The target is an ADP-ribosylation factor from Fabeae.

Target sequence: MGQVFRKLFDTFFGNSDMRVVMLGLDAAGKTTILYKLHIGEVLSTVPTIGFNVEKVQYKNVVFTVWDVGGQEKLRPLWRHYFNNTDGLIYVIDSLDRERIGQAKLEFQAIINDPFMLNSVILVFANKQDLRGAMTPMEVCEGLGLFDLKNRKWHIQGTCALKGDGLYEGLDWLASTLKAIKAEGTSSF

Starting minibinder: QLYNFDDNLSPEEQERRFNKDFMAFVDTIAALLLNGLISDEEFEELAALADRIFEEYEERKAKQ

This is the structural model for those sequences.
Amino acid sequence: MGQVFRKLFDTFFGNSDMRVVMLGLDAAGKTTILYKLHIGEVLSTVPTIGFNVEKVQYKNVVFTVWDVGGQEKLRPLWRHYFNNTDGLIYVIDSLDRERIGQAKLEFQAIINDPFMLNSVILVFANKQDLRGAMTPMEVCEGLGLFDLKNRKWHIQGTCALKGDGLYEGLDWLASTLKAIKAEGTSSF
Amino acid sequence: QLYNFDDNLSPEEQERRFNKDFMAFVDTIAALLLNGLISDEEFEELAALADRIFEEYEERKAKQ
Repeated sequence: MGQVFRKLFDTFFGNSDMRVVMLGLDAAGKTTILYKLHIGEVLSTVPTIGFNVEKVQYKNVVFTVWDVGGQEKLRPLWRHYFNNTDGLIYVIDSLDRERIGQAKLEFQAIINDPFMLNSVILVFANKQDLRGAMTPMEVCEGLGLFDLKNRKWHIQGTCALKGDGLYEGLDWLASTLKAIKAEGTSSF
Repeated sequence: QLYNFDDNLSPEEQERRFNKDFMAFVDTIAALLLNGLISDEEFEELAALADRIFEEYEERKAKQ
């Protein structure tokens, strides 16, 4: 698992600077995903009460990890954290049926921000190992993914604690970003 | 003009320096709000200023 992820990561991300933002409500499993992938050193955090943004660098890629819930006061600044973002990973707690509507509102606001319109969207429907979890299809419906137009998106069921689904999702993300970069280079 | 570019630098280096300085400003605004050092109204004004700084940068970049 870890060696395959490292080779895929090196093949795609080792040639250019890429920015990936990992977002989701608190407790969705974002930090667990980073640790399971064995990604990087923490570059910075904003050490304030109630505000948690981590920037983690691994080789040419900066991951910005942010809890979108409970930080609504900072929403006017969110777009500036998204600037130059190539990929968005949106992490959903699939057991949290109560907050899927809130997750949708934050998700839709983010992907419709002018600076995110060109980003590639990967959704992790996390915690699939637990009974009662929403299926990836239910998460798609809950986020309104089927209503998106002219956006590249993928949903992947995951269990971050075991690492299940992480390779498949990141393989799609890396391949899609590589294809976009190749079109930009080859076409002109 | 809200941000002073060094015209002796390449466009690539101007962009890199702007991004560094701009994000430091944004991080500072966030920290001020969350530590209760500015009001909600002051935060709105500073966030609007950040938006204008970024818009001026984007306009400059589009003309290059």

All structures and binding outcomes here come from computation, not measurement.

How does the starting design, our first reference, respond to aspartate 27 to proline, leucine 33 to phenylalanine and glutamate 55 to aspartate?

Prediction: The candidate ranks far worse, with no reliable bound arrangement. In the reference's first helix, Asp27 hydrogen-bonds to target Tyr81 and Leu33 rests against target Lys73. Glu55, in the second helix, has no steady partner. No single substitution can be blamed.

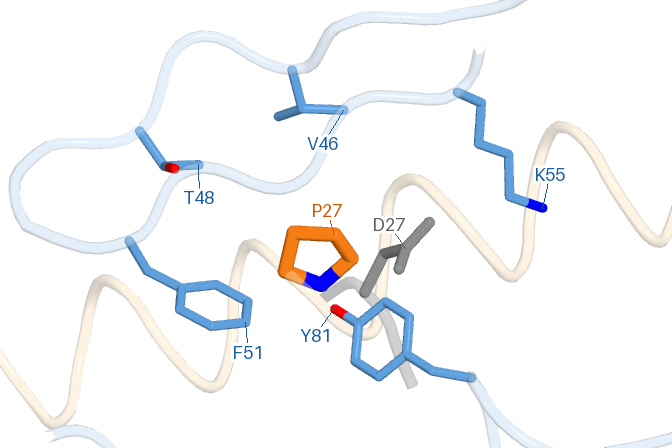
Aspartate 27 to proline near target Phe51 and Tyr81, with the old side chain gray, the new one orange and target residues blue. Each close-up shows one of several predicted models, with close polar atoms joined by dashes; the text goes by what most predictions agree on, which may be fewer bonds.

What follows from valine 26 to phenylalanine with alanine 50 to valine?

Prediction: Binding is predicted to be much weaker, and the pose is uncertain. Binder Val26 sits against target Leu77, His80 and Tyr81, while Ala50 grazes target His80. Both replacements are bulkier, so crowding is plausible.

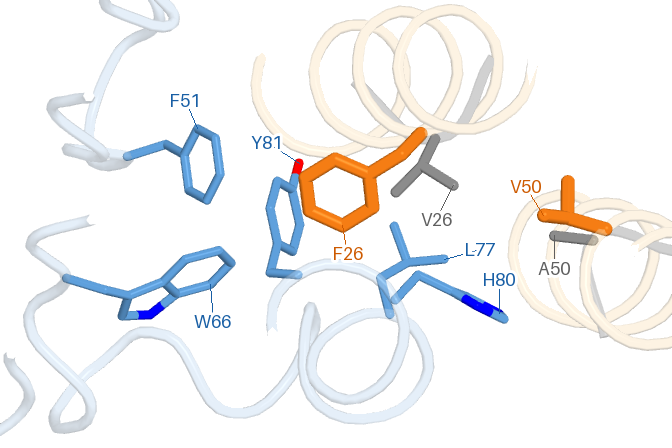
Valine 26 to phenylalanine and alanine 50 to valine, overlaid on the reference pose near target Leu77, His80 and Tyr81.

What about phenylalanine 22 to leucine, alanine 30 to asparagine and phenylalanine 43 to tyrosine?

Prediction: The effect is strongly negative, leaving no dependable model of the complex. All three original residues pack against the target: Phe22 on its His80, Ala30 on its Phe51 and Leu74, and Phe43 on its Leu74, Pro76 and Leu77. Which disturbance matters is unresolved.

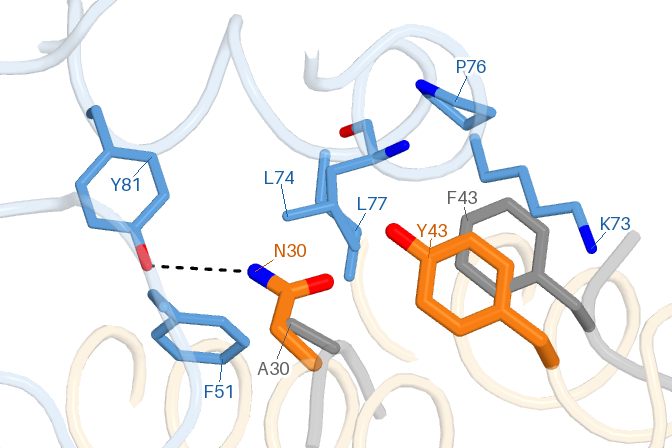
Phenylalanine 43 to tyrosine and alanine 30 to asparagine near target Phe51, Leu74 and Leu77.

How does alanine 30 to aspartate fare alongside leucine 34 to serine?

Prediction: This pair ranks worse. Both positions trade packing on target Phe51 and Leu74 for hydrogen bonds to target Asn52. Binder Asp27 gains a salt bridge to target Lys55, and Asp27 and Ala31 now touch Phe51, but these gains apparently cannot repay the lost packing.

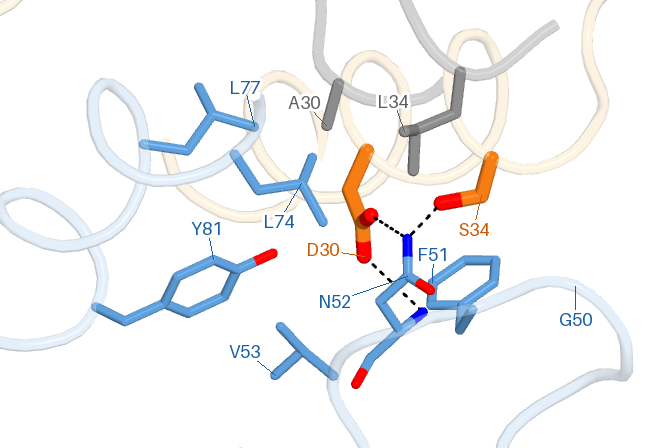
Alanine 30 to aspartate and leucine 34 to serine beside target Phe51, Asn52 and Leu74.

What happens with asparagine 4 to aspartate, aspartate 27 to proline and arginine 60 to tyrosine?

Prediction: The candidate is expected to bind far more weakly and cannot be placed with confidence. Of the three original residues, only Asp27 has a steady partner, target Tyr81. Losing that hydrogen bond may hurt here, though the other substitutions could affect the binder's fold.

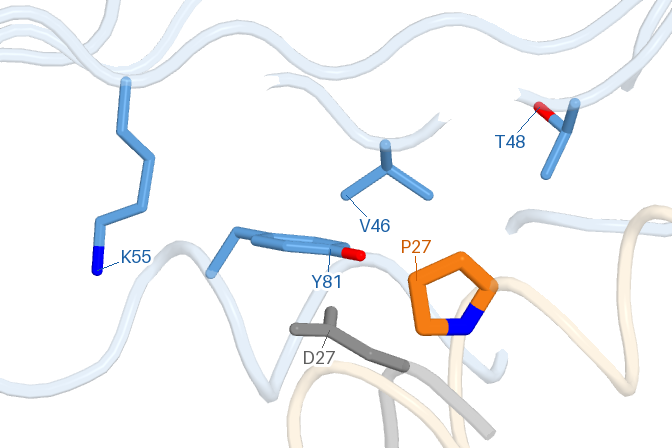
Aspartate 27 to proline near target Lys55 and Tyr81.

Do leucine 34 to methionine, asparagine 35 to histidine and phenylalanine 43 to leucine make a difference?

Prediction: The ranking is essentially unchanged, so the reference stays. Binder Met34 keeps target Phe51 and Leu74 and adds Gly50. His35 settles on target Ile49, where Asn35 only brushed Thr48. Leu43 keeps target Pro76 and Leu77 but gives up Leu74, which binder Leu33 picks up. Gains and losses seem to balance.

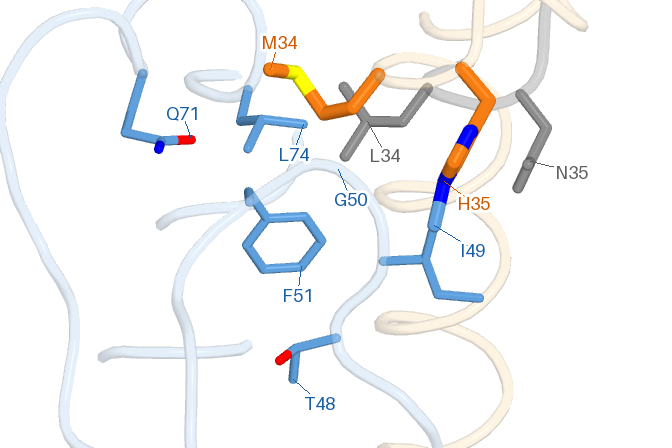
Leucine 34 to methionine and asparagine 35 to histidine near target Ile49, Phe51 and Leu74.

Where do phenylalanine 22 to aspartate, aspartate 27 to proline and alanine 30 to glutamate lead?

Prediction: This candidate is predicted to bind much more tightly and becomes the reference, carrying all three substitutions forward. Asp22 adds a hydrogen bond to its packing on target His80. Pro27 swaps the hydrogen bond to target Tyr81 for packing on Phe51, Val53 and Tyr81. Glu30 hydrogen-bonds to target Asn52 and Tyr81 while lying against Leu74 and Leu77.

Glutamate, longer than aspartate or asparagine, may take over the bond that proline cannot make. That could explain why Pro27 fared poorly earlier, although no substitution is tested alone.

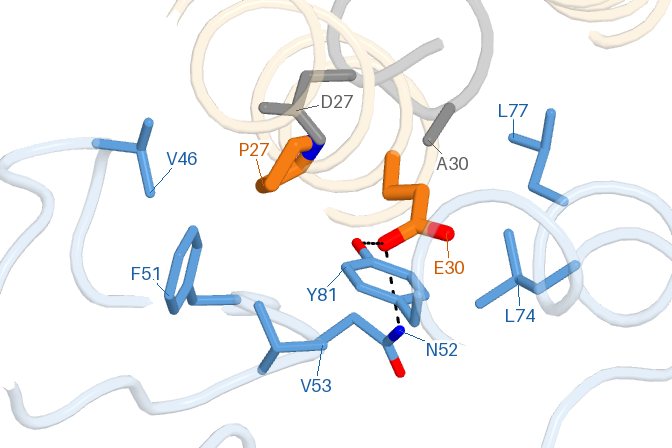
Alanine 30 to glutamate and aspartate 27 to proline among target Phe51, Asn52, Val53 and Tyr81.

How do aspartate 22 to glutamate and phenylalanine 43 to tyrosine compare?

Prediction: They rank far worse. Glu22 preserves the contacts with target His80, and Tyr43 keeps its packing while adding a hydrogen bond to the backbone of target Lys73. Elsewhere, binder Pro27 loses target Val53, and Glu30 stops packing on target Asn52. The larger side chains may shift the fit, but the contacts hardly explain so large a drop.

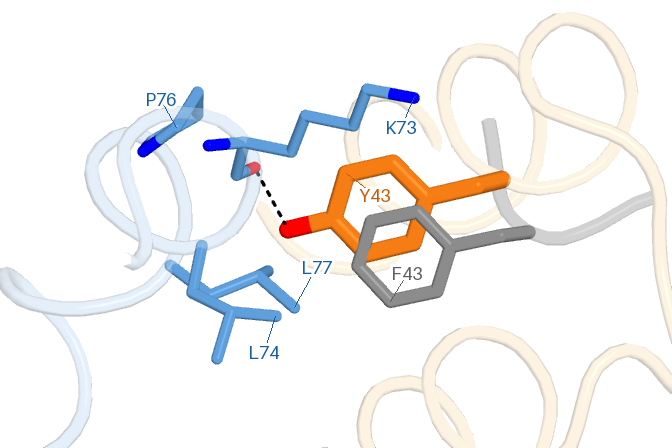
Phenylalanine 43 to tyrosine beside target Lys73, Leu74 and Leu77.

What comes of leucine 34 to aspartate, aspartate 51 to glutamate and glutamate 55 to aspartate?

Prediction: Modelled binding is much weaker, with no trustworthy pose. In the reference, Leu34 packs on target Asn52, Gln71 and Leu74. Asp51 and Glu55 form salt bridges with target Arg79, and Asp51 also bonds to His80. The acids keep their charge, so replacing the nonpolar leucine is a plausible, unproven cause.

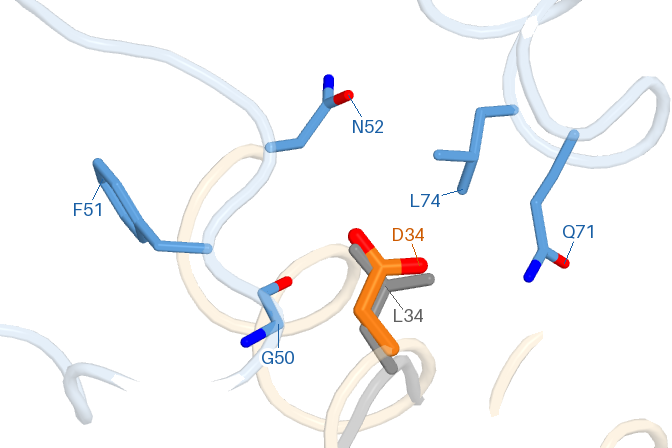
Leucine 34 to aspartate, overlaid on the reference pose near target Asn52, Gln71 and Leu74.

And alanine 31 to serine, glutamate 55 to lysine and glutamate 58 to tyrosine?

Prediction: A large negative effect is predicted, and the binder's placement is unclear. Binder Ala31 packs on target Phe51, while Glu58 just reaches target Asn83. Serine adds polarity beside an aromatic ring, and Lys55 could repel target Arg79, formerly a salt-bridge partner. Either might contribute.

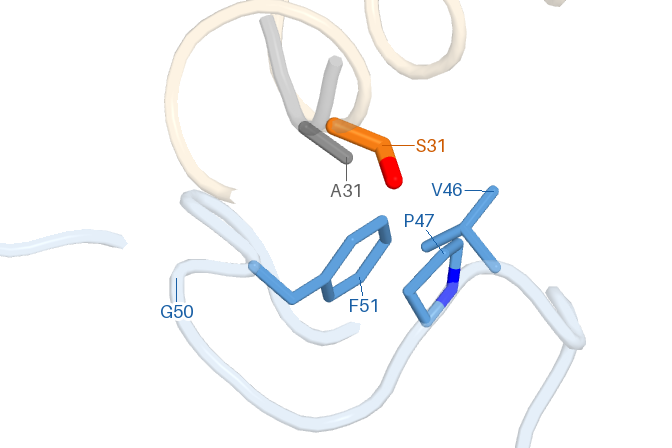
Alanine 31 to serine, overlaid on the reference pose near target Phe51.

What is the effect of glutamate 15 to leucine, phenylalanine 18 to tyrosine and aspartate 40 to tryptophan?

Prediction: The design ranks much worse, without a convincing pose. Binder Phe18 only skims target Asn83, but Glu15 hydrogen-bonds to target Asn84 and Asp40 pairs with target Lys73. Removing both acids may be costly.

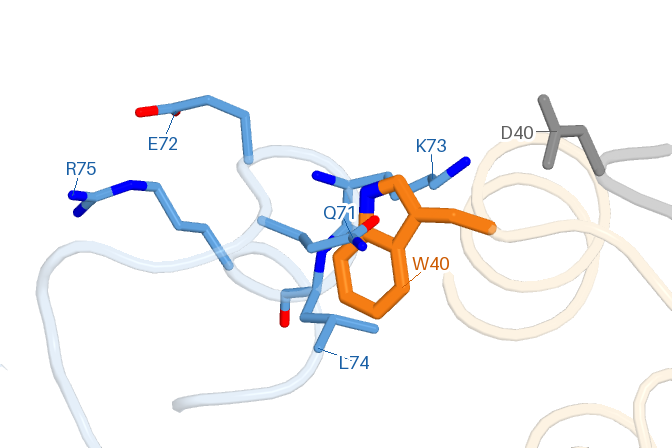
Aspartate 40 to tryptophan, overlaid on the reference pose near target Lys73.

How do glutamate 44 to aspartate and glutamate 55 to aspartate perform?

Prediction: The effect is positive, and both substitutions enter the new reference. Glu44 had no steady partner, whereas Asp44 takes over the salt bridge to target Lys73 from binder Asp40. Asp55 retains the bridge to target Arg79. Shorter, less flexible acids may hold these pairings better, though their separate contributions are unknown.

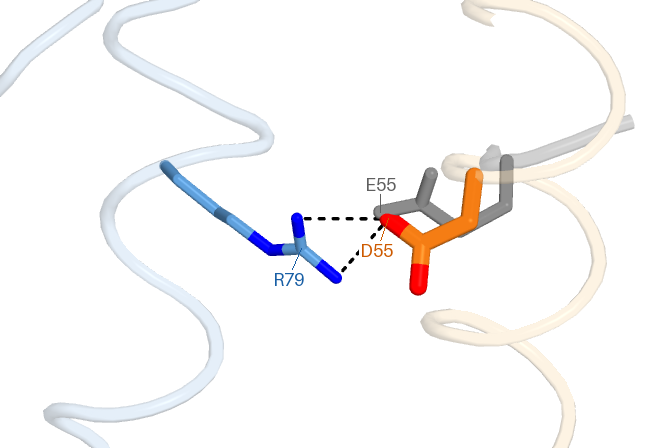
Glutamate 55 to aspartate beside target Arg79.

What do asparagine 19 to glutamate and proline 27 to asparagine bring?

Prediction: Much weaker binding is expected. Binder Glu19 exchanges a hydrogen bond to target Asn84 for a salt bridge to target Arg19. Asn27 touches target Ile49 and bonds to Tyr81, but proline's packing on Phe51, Val53 and Tyr81 is gone. Binder Glu30 also stops packing on Tyr81, and Asn35 loses its bond to target Gly50. The new polar contacts seem a poor substitute.

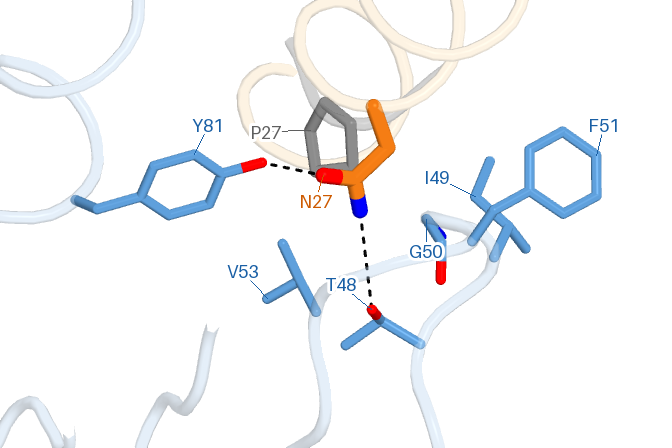
Proline 27 to asparagine near target Ile49, Phe51, Val53 and Tyr81.

What results from phenylalanine 18 to tryptophan, leucine 34 to phenylalanine and glutamate 58 to glutamine?

Prediction: The candidate ranks worse. Trp18 still only skims target Asn83, and Gln58 moves into closer contact with target Phe115. Phe34 keeps target Gln71 and Leu74 but trades Asn52 for Phe51. Binder Glu30 makes the same trade in its packing, and Asn35 loses target Gly50, suggesting that the ring unsettles the fit along this target loop.

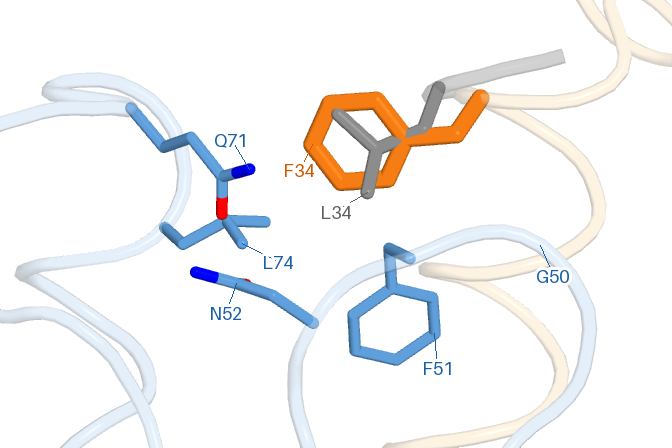
Leucine 34 to phenylalanine near target Phe51, Asn52 and Leu74.

How does the design take asparagine 8 to serine, asparagine 19 to aspartate and leucine 33 to phenylalanine?

Prediction: The effect is about neutral, and the reference is kept. Binder position 8 still has no steady partner, and Phe33 rests on target Lys73 as leucine did. Asp19 replaces the bond to target Asn84 with salt bridges to target Arg19 and Lys55, for no evident net gain. This suggests that position 27 drove the earlier loss with Glu19.

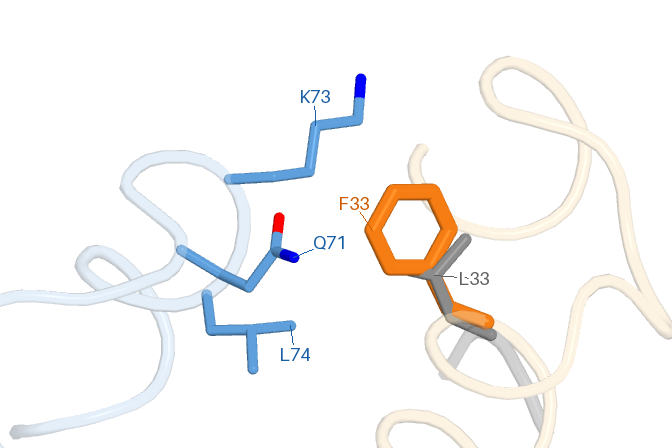
Leucine 33 to phenylalanine beside target Lys73.

The best design overall carries Asp22, Pro27, Glu30, Asp44 and Asp55. It ranks far better than the start, and its interface is modelled with confidence.

Final sequence: QLYNFDDNLSPEEQERRFNKDDMAFVPTIEALLLNGLISDEEFDELAALADRIFDEYEERKAKQ

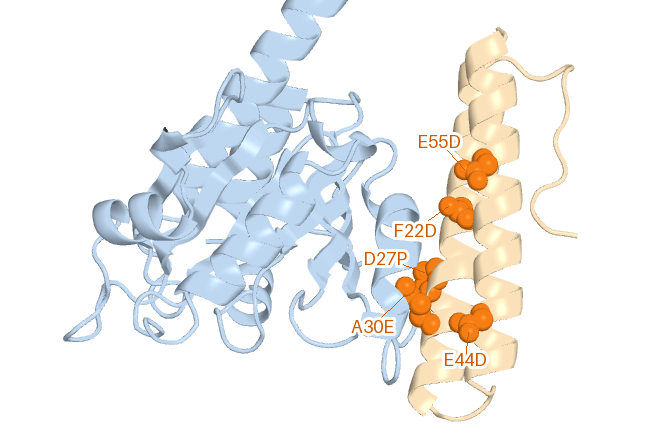
The final complex, with the target pale blue, the binder pale orange and side chains that differ from the start as orange spheres.

The predictions favor a compact, largely nonpolar face on the first helix: binder Met23, Val26, Pro27 and Ala31 covering target Phe51, Val53, Leu77, His80 and Tyr81. Pro27 is favored in the company of Asp22, which bonds to target His80, and Glu30, which reaches target Tyr81. Binder positions 34 and 43 suit hydrophobic side chains near target Leu74 and Leu77, with Phe54 against target His80 and Phe115.

Around this core, the predictions favor aspartates at binder position 44 for target Lys73 and at 51 and 55 for target Arg79, plus hydrogen bonds from Glu15 and Asn19 to target Asn84. Judging from combined substitutions, they discourage extra bulk at 26, polar or aromatic residues at 34, tyrosine at 43, lysine at 55, and giving up close packing merely to add a hydrogen bond.